# Mutating a nanobody against a possible transcriptional regulator from Weissella

Target sequence (possibly one domain of the protein): MAIENYPKKSITLKNHETADQIASPLANFFKTLSDPTRLRIILAIGTTSLSVNEISTIINMSQSSVSHQLRILRDNHLVISQRFGQHIHYQLTDQHVLTILENSLDHISES

Starting nanobody sequence: DVQLQASGGGSVQAGGSLRLSCVASQNINTFLFMGWYRQVPGSQRERVALIAGNQIKYAGSVEGRFTISRDNAKNSIYLQMNNLKPEDSAVYYCRALDSSSYWGQGTQVTVSS

Computed backbone of the complex, before any changes:
């Protein structure tokens, strides 16, 4: 009976989880971007819509490697796909990631 | 090791044009970016133009006058320089970046008034 008088205090731990939840999605976003192949895919797509074959040609990698990386990007909400007949086309979910990469390219290319 | 060879520099009158070429020793599709830089003696090297995937960026001082382009079949990038000004006189370098940064030998551009 006295043990069941704890419920109010245990609920307040949510504040720590909320702060961790905000930092975790942002950290995961940058972790997803920290791969050279995924960066080249994002820059290849840019503001357009491309098939796996087109991306594979642009970045000079096998279609299986490109497909694998696109799945990671899609699972992390950086690209969206649409079926287009027998082909799947990919575009960026929005342009914010491209803006971030462009600013980052400015930083590293100035030195 | 990657080698870049820049060429096409020379002397022209103000208002003239030049086209620079940079040939890489490997497929240029593998680089994160390539670009053109220029340097006047005693100054820092400045970025003139950058190409990364389908993204192209120019320095404000050359936008509208210079055009960067790429020919994957020839492993080359180019810089078309129109309406040249004396301020454009510099040694021009090409650059490619993957895990390392590679620089070509410079090619001199001299624009006389």
């Amino acid at each position: 009976m006295a043990i069941e008088n704890y419920p109010k205090k245990s609920i307040t731990l949510k504040n720590h989880e909320t702060a961790d939840q905000i930092a975790s999605p942002l950290a995961n976003f940058f972790k997803t971007l920290s791969d050279p192949t995924r960066l080249r895919i994002i820059l290849a797509i840019g503001t357009t819509s491309l098939s796996v074959n087109e991306i594979s040609t642009i970045i000079n990698m096998s279609q299986s490697s490109v497909s694998h990386q696109l799945r990671i990007l899609r699972d992390n909400h950086l690209v969206i796909s649409q079926r287009f007949g027998q082909h799947i086309h990919y575009q960026l979910t929005d342009q914010h990631v491209l803006t971030i990469l462009e600013n980052s390219l400015d930083h590293i290319s100035e030195s | 090791d990657v080698q870049l060879q820049a060429s096409g520099g020379g002397s022209v009158q103000a208002g003239g044009s030049l086209r620079l070429s940079c040939v890489a020793s490997q497929n240029i599709n593998t680089f994160l970016f390539m670009g053109w830089y220029r340097q006047v003696p005693g100054s820092q090297r400045e970025r003139v133009a950058l190409i990364a995937g389908n993204q192209i960026k120019y320095a404000g001082s050359v936008e509208g006058r210079f055009t960067i382009s790429r020919d994957n079949a020839k492993n080359s990038i180019y810089l078309q320089m129109n309406n040249l000004k004396p301020e454009d006189s510099a040694v021009y370098y090409c650059r490619a970046l993957d895990s390392s940064s590679y620089w070509g030998q410079g090619t001199q551009v001299t624009v006389s008034s």

Numbering runs sequentially along each chain, without an antibody scheme. All structures and binding outcomes here are computer predictions rather than measurements.

The site is largely helical. Target residues R40, L43, A44 and T57 to N60 meet the binder's CDR1 and CDR2 loops. A second stretch, including target L105, D106, I108 and S109, meets all three CDRs and framework residues Y37 and R47. Each variant makes one mutation in the working design, the best sequence so far.

## L50Q

Binder L50, in CDR2, only grazes target L105 and S109. Predicted affinity shows a large decline with glutamine, and no reliable pose emerges. Such light contacts explain little, though a polar amide may disturb packing within the nanobody.

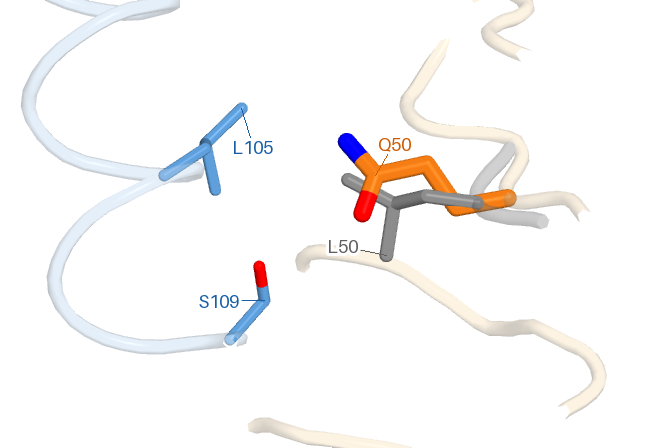
L50Q near target L105 and S109, with the old side chain gray, the new one orange and target residues blue. Throughout, dashed lines are the polar contacts of just the one model drawn; a bond that most other predictions lack is treated as absent in the text.

## K57F

Binder K57, in CDR2, rests against target D106 and forms a salt bridge with it. With phenylalanine, predicted affinity is sharply lowered, and the model cannot place the binder with confidence. An uncharged ring probably makes a poor partner for the carboxylate.

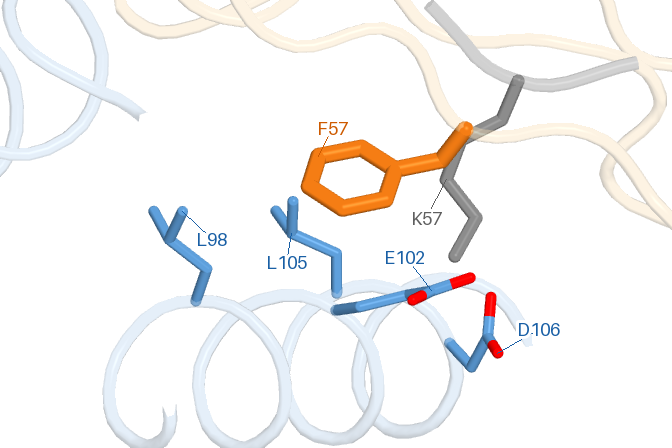
K57F with target L98, E102, L105 and D106.

## L32H

Binder L32, in CDR1, packs against target L105. For the histidine variant, the predicted strength of binding shrinks greatly, and no dependable pose remains. A flat, polar ring seems to fit this hydrophobic contact less well than leucine.

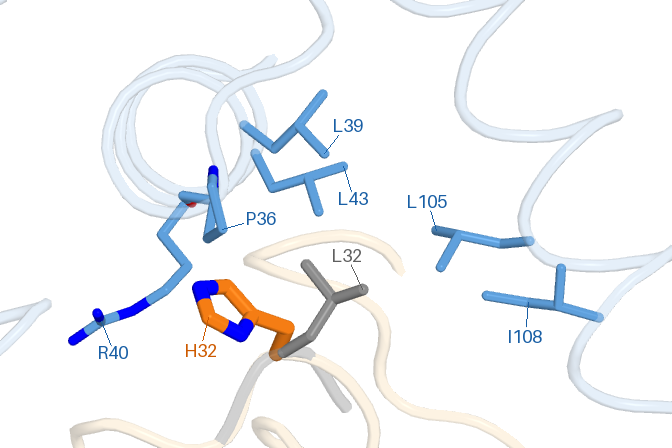
L32H laid onto the earlier design's pose, near target L39, R40, L43, L105 and I108.

## A52S

Binder A52, in CDR2, brushes target L43 and L105. Computed against the working design, serine is negative for binding. It brushes the same leucines, while binder Y37 stops packing on target S109. A hydroxyl may be unwelcome in these nonpolar surroundings.

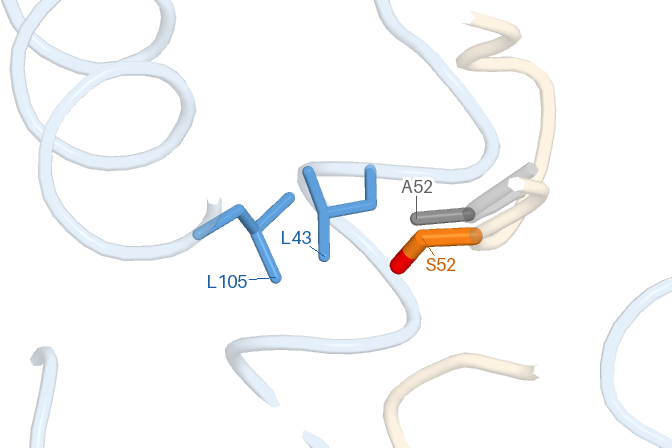
A52S with target L43 and L105.

## R95N

Binder R95, in CDR3, hydrogen-bonds to the backbone of target S109. Asparagine brings a steep decline in predicted affinity and leaves the pose uncertain. It can donate hydrogen bonds too, but probably lacks the reach, and it carries no charge.

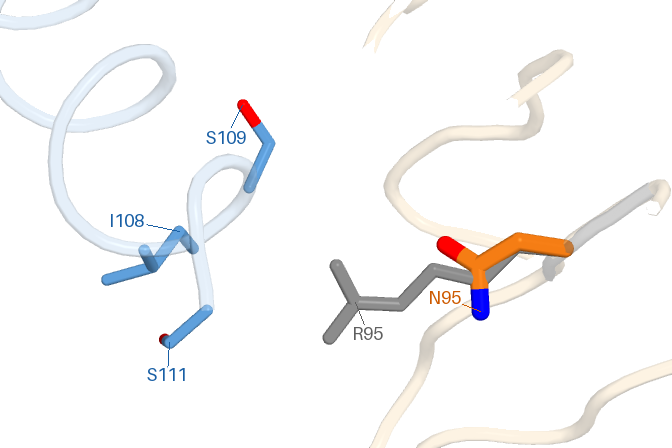
R95N laid onto the earlier design's pose, near target I108, S109 and S111.

## L50N

Consider asparagine at binder L50, which lies lightly against target L105 and S109. Modelled affinity is greatly lowered, without a trustworthy pose. Two amides of different lengths now fare alike, suggesting that leucine's hydrophobic character matters here.

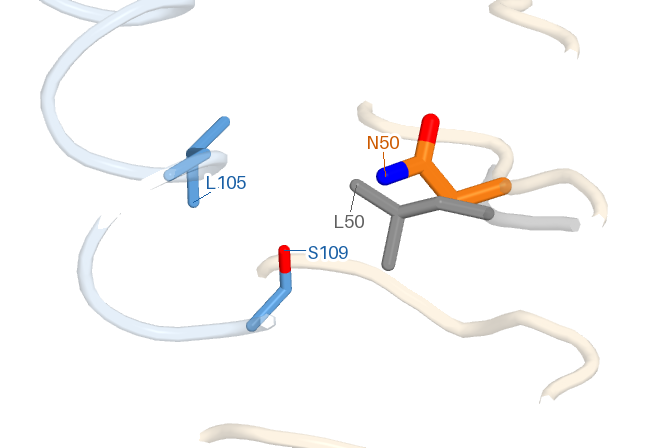
L50N with target L105 and S109.

## Q55L

Binder Q55, in CDR2, packs against target L98. For the leucine variant, the predicted strength of binding grows, and Q55L enters the working design. The new side chain lies against target L43 and E102. It probably suits the nonpolar surface of L43 and the carbon stem of E102 better than an amide does.

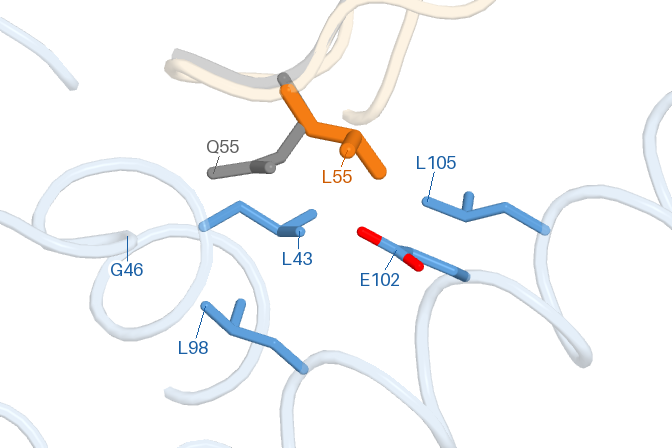
Q55L with target L43, L98, E102 and L105.

## N54K

Binder N54, in CDR2, makes a backbone-to-backbone hydrogen bond with target L43 and another bond to the backbone of target A44. The computed outcome for lysine is positive for binding, so N54K joins Q55L in the working design.

Lysine keeps both bonds, packs against target G46 and T48, and hydrogen-bonds to T48. Its length and polar tip appear to extend the interface onto this loop without disturbing the existing backbone pairing.

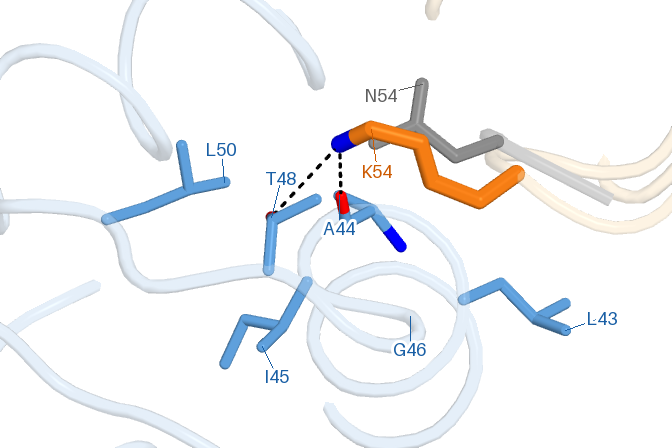
N54K with target L43, A44, G46 and T48.

## F33S

Binder F33, in CDR1, lies against target I108 and S109. Predicted affinity declines heavily with serine, which merely skims target L105. Binder L32 gains packing on target L43, and binder L97 on target I108, but these contacts apparently cannot replace the ring's broad hydrophobic surface.

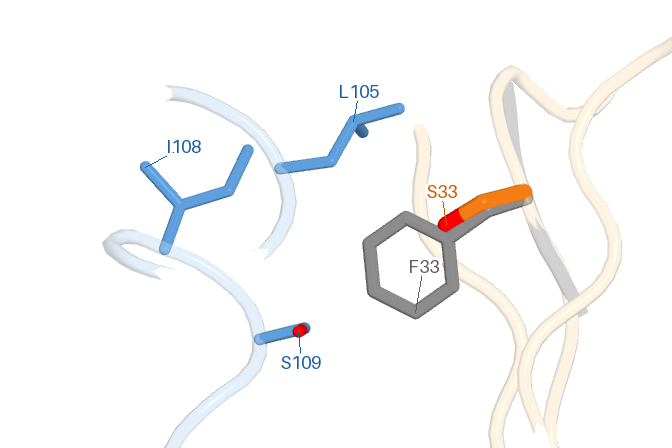
F33S with target L105, I108 and S109.

## K54F

Binder K54 hydrogen-bonds to target L43, A44 and T48 and packs against G46 and T48. With phenylalanine, expected affinity is lowered relative to the working design. The L43 backbone bond and G46 packing survive, but the A44 bond and all T48 contact disappear. Lysine's advantage therefore seems to involve flexibility and polarity as well as size.

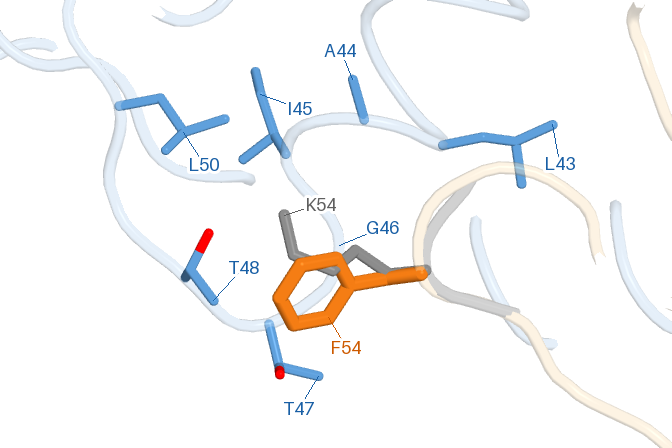
K54F with target L43, A44, G46 and T48.

## L32P

Binder L32, which packs on target L105, now becomes proline. The predicted strength of binding shrinks drastically, and no convincing pose is found. Proline is short and constrains the backbone, so it may distort CDR1. Like histidine, it probably cannot reproduce leucine's fit.

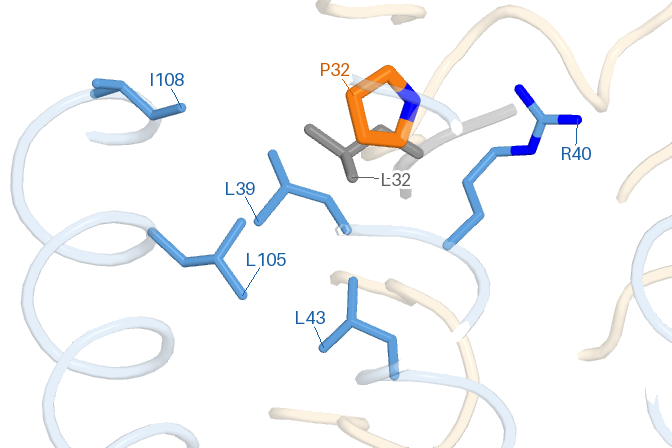
L32P with target L39, R40, L43, L105 and I108.

## T30W

Binder T30, in CDR1, has only faint contact with target R40 and N60. Computed against the working design, tryptophan is negative for binding. Its contact is just as faint, and binder N29 loses its hydrogen bond to the backbone of target T57. The large ring may shift the loop while gaining nothing itself.

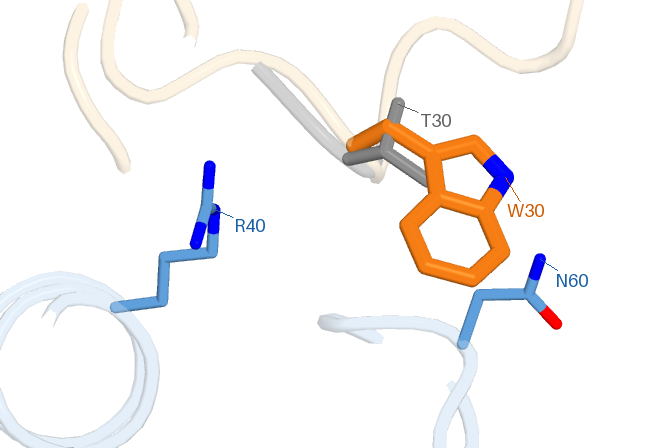
T30W with target R40 and N60.

## R95V

Valine replaces binder R95, a hydrogen-bond donor to the target S109 backbone. Predicted affinity shows a major decline, and the model settles on no firm pose. Valine's side chain cannot donate that bond and, like asparagine's, is short and uncharged.

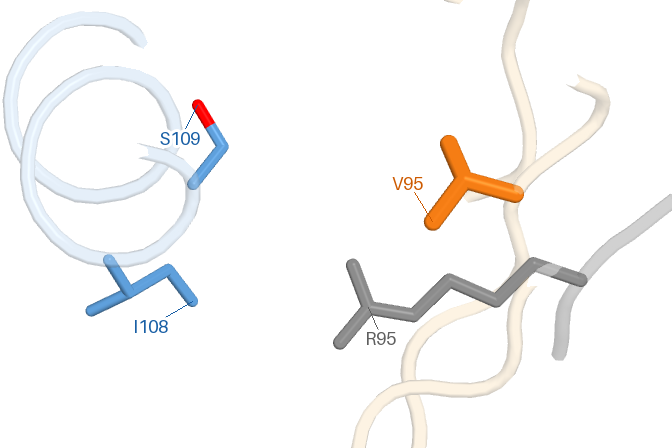
R95V with target I108 and S109.

## F31L

Binder F31, in CDR1, scarcely reaches target R40. With leucine, predicted affinity is lowered. The new residue makes no stable target contact, and two binder neighbors lose packing: L32 on target L105, and F33 on target I108. F31 may therefore act indirectly, holding the loop in shape.

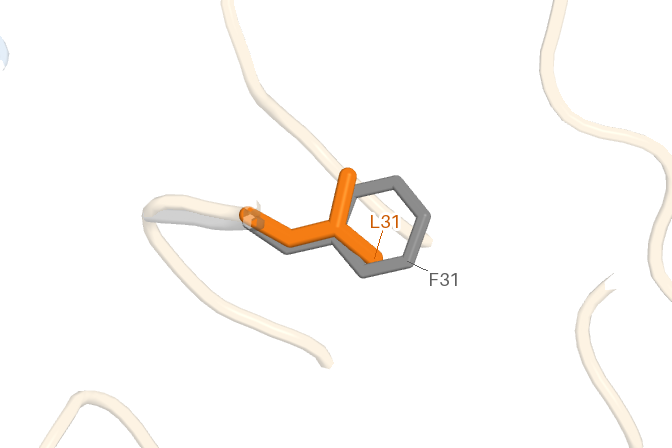
F31L, with no target residue close enough to be drawn.

## G53W

Binder G53, in CDR2, sits at the edge of contact with target L43 and A44. For the tryptophan variant, the modelled strength of binding shrinks. The ring packs widely, against target R40, L43, A44, I58 and I59, while binder N29 loses its bond to target T57. The extra bulk may crowd the interface, so more contact need not mean a better fit.

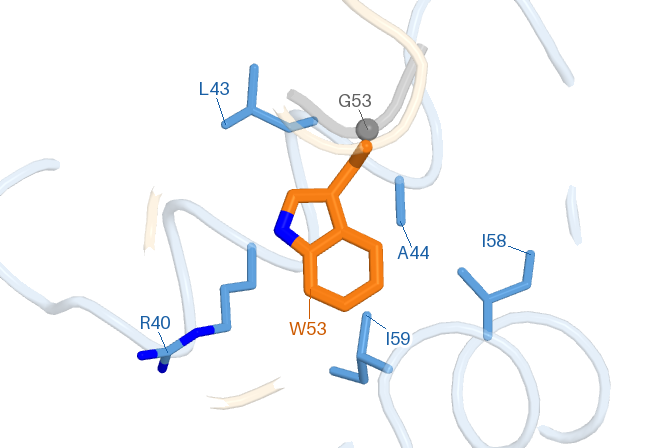
G53W with target R40, L43, A44, I58 and I59.

## L55I

Binder L55 packs against target L43 and E102. The computed outcome for isoleucine is essentially flat for binding, and the working design keeps leucine.

Isoleucine retains both contacts and adds target L105, which binder A52 now packs against too. However, binder L32 loses its packing on L105, and binder K57 loses packing and a salt bridge with target E102. These changes plausibly cancel, leaving either aliphatic residue suitable.

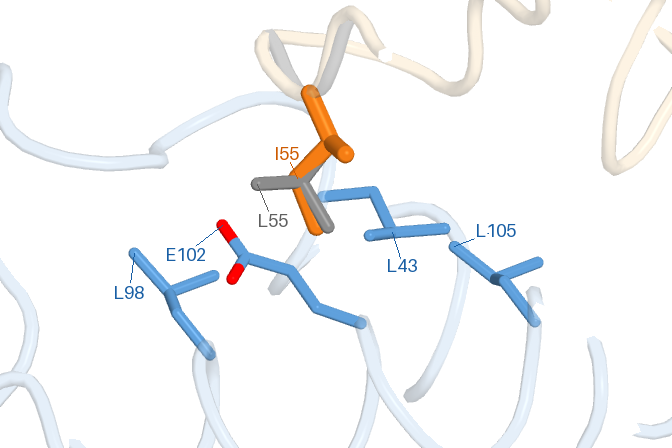
L55I with target L43, L98, E102 and L105.

## N29G

Binder N29, in CDR1, hydrogen-bonds through its backbone to target R40. It also bonds to the backbones of target T57 and I58 and packs against I59 and N60. With glycine, predicted affinity improves, and N29G is carried forward.

Only the R40 bond remains at this position, while binder N27 gains packing on target N60. The contacts do not readily explain the gain, though glycine may relieve strain in the loop. The result also suggests that losing the T57 bond does not by itself explain T30W or G53W.

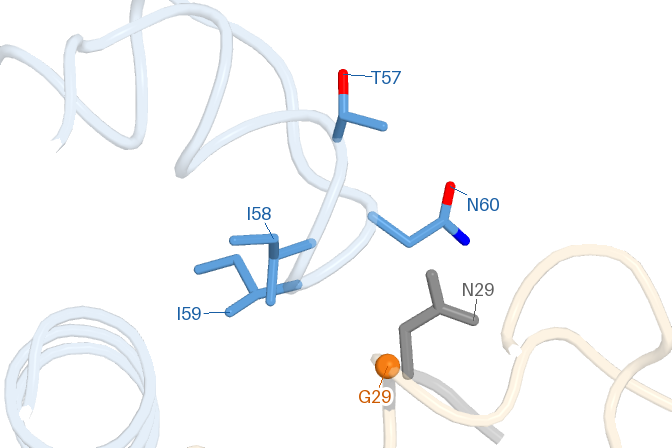
N29G with target T57, I58, I59 and N60.

## R95I

Consider isoleucine at binder R95, which bonds to the backbone of target S109. Predicted affinity is far lower than in the working design, and the pose is unresolved. Asparagine, valine and isoleucine all lack arginine's long reach and positive charge, either of which could be what this position needs.

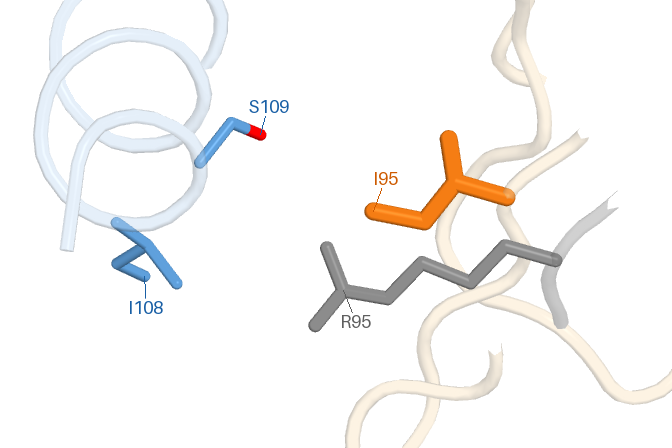
R95I with target I108 and S109.

## F33W

Binder F33 packs against target I108 and S109. For the tryptophan variant, the predicted strength of binding shrinks. The larger ring contacts target L105 and S109 but leaves I108. Binder A52 gains packing on target L43, while binder L32 loses its packing on target L105 and binder R95 its bond to target S109. Serine seems too small for this space, and tryptophan large enough to displace its neighbors.

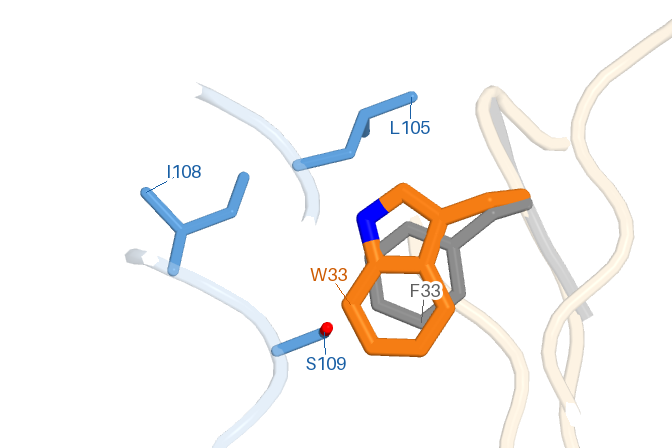
F33W with target L105, I108 and S109.

## The final design

The best design combines Q55L, N54K and N29G. It has a confidently modelled interface and is predicted to bind far better than the starting nanobody.

Final sequence: DVQLQASGGGSVQAGGSLRLSCVASQNIGTFLFMGWYRQVPGSQRERVALIAGKLIKYAGSVEGRFTISRDNAKNSIYLQMNNLKPEDSAVYYCRALDSSSYWGQGTQVTVSS

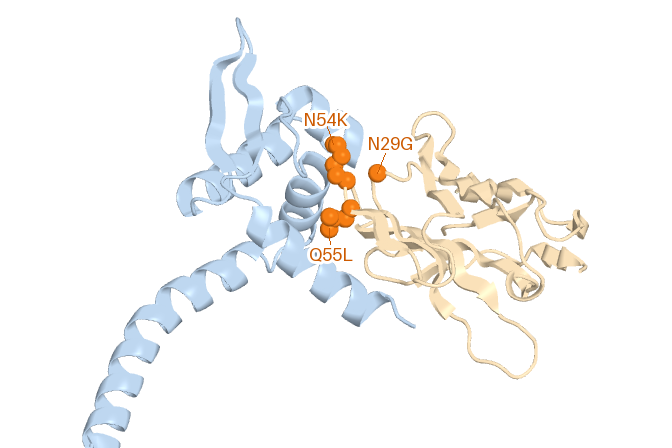
The final complex, with the target pale blue, the binder pale orange and the side chains that differ from the start as orange spheres.

## What this target wants from a binder

The predictions favor closely fitted hydrophobic side chains against target L105, I108 and S109: leucine at binder position 32 and phenylalanine at 33. They also favor keeping binder F31, L50 and A52, which have little direct contact but may support the binding surface.

Polar contacts surround this patch. The model prefers long, positively charged side chains at binder position 95, reaching the target S109 backbone, and at 57, where lysine pairs with target E102 and D106 in the final design. Binder Y37 and R47 also bond to target S109, and R47 forms a salt bridge with D106, but neither is tested by mutation.

In CDR2, the predictions favor leucine or isoleucine at binder position 55, beside target E102. At 54 they favor lysine, which bonds to the target backbone at L43 and A44 and packs against G46 and T48. Its hydrogen bond to T48 and the packing of binder L55 on target L43 are absent from the final model, so both are less certain. In CDR1, glycine is preferred to asparagine at 29 and keeps the backbone bond to target R40.

The predictions argue against polar replacements at binder positions 32, 33, 50 and 52, proline at 32, and loss of charge at 57 or 95. They also discourage added aromatic bulk: tryptophan at 30, 33 or 53, and phenylalanine at 54, all lower computed affinity.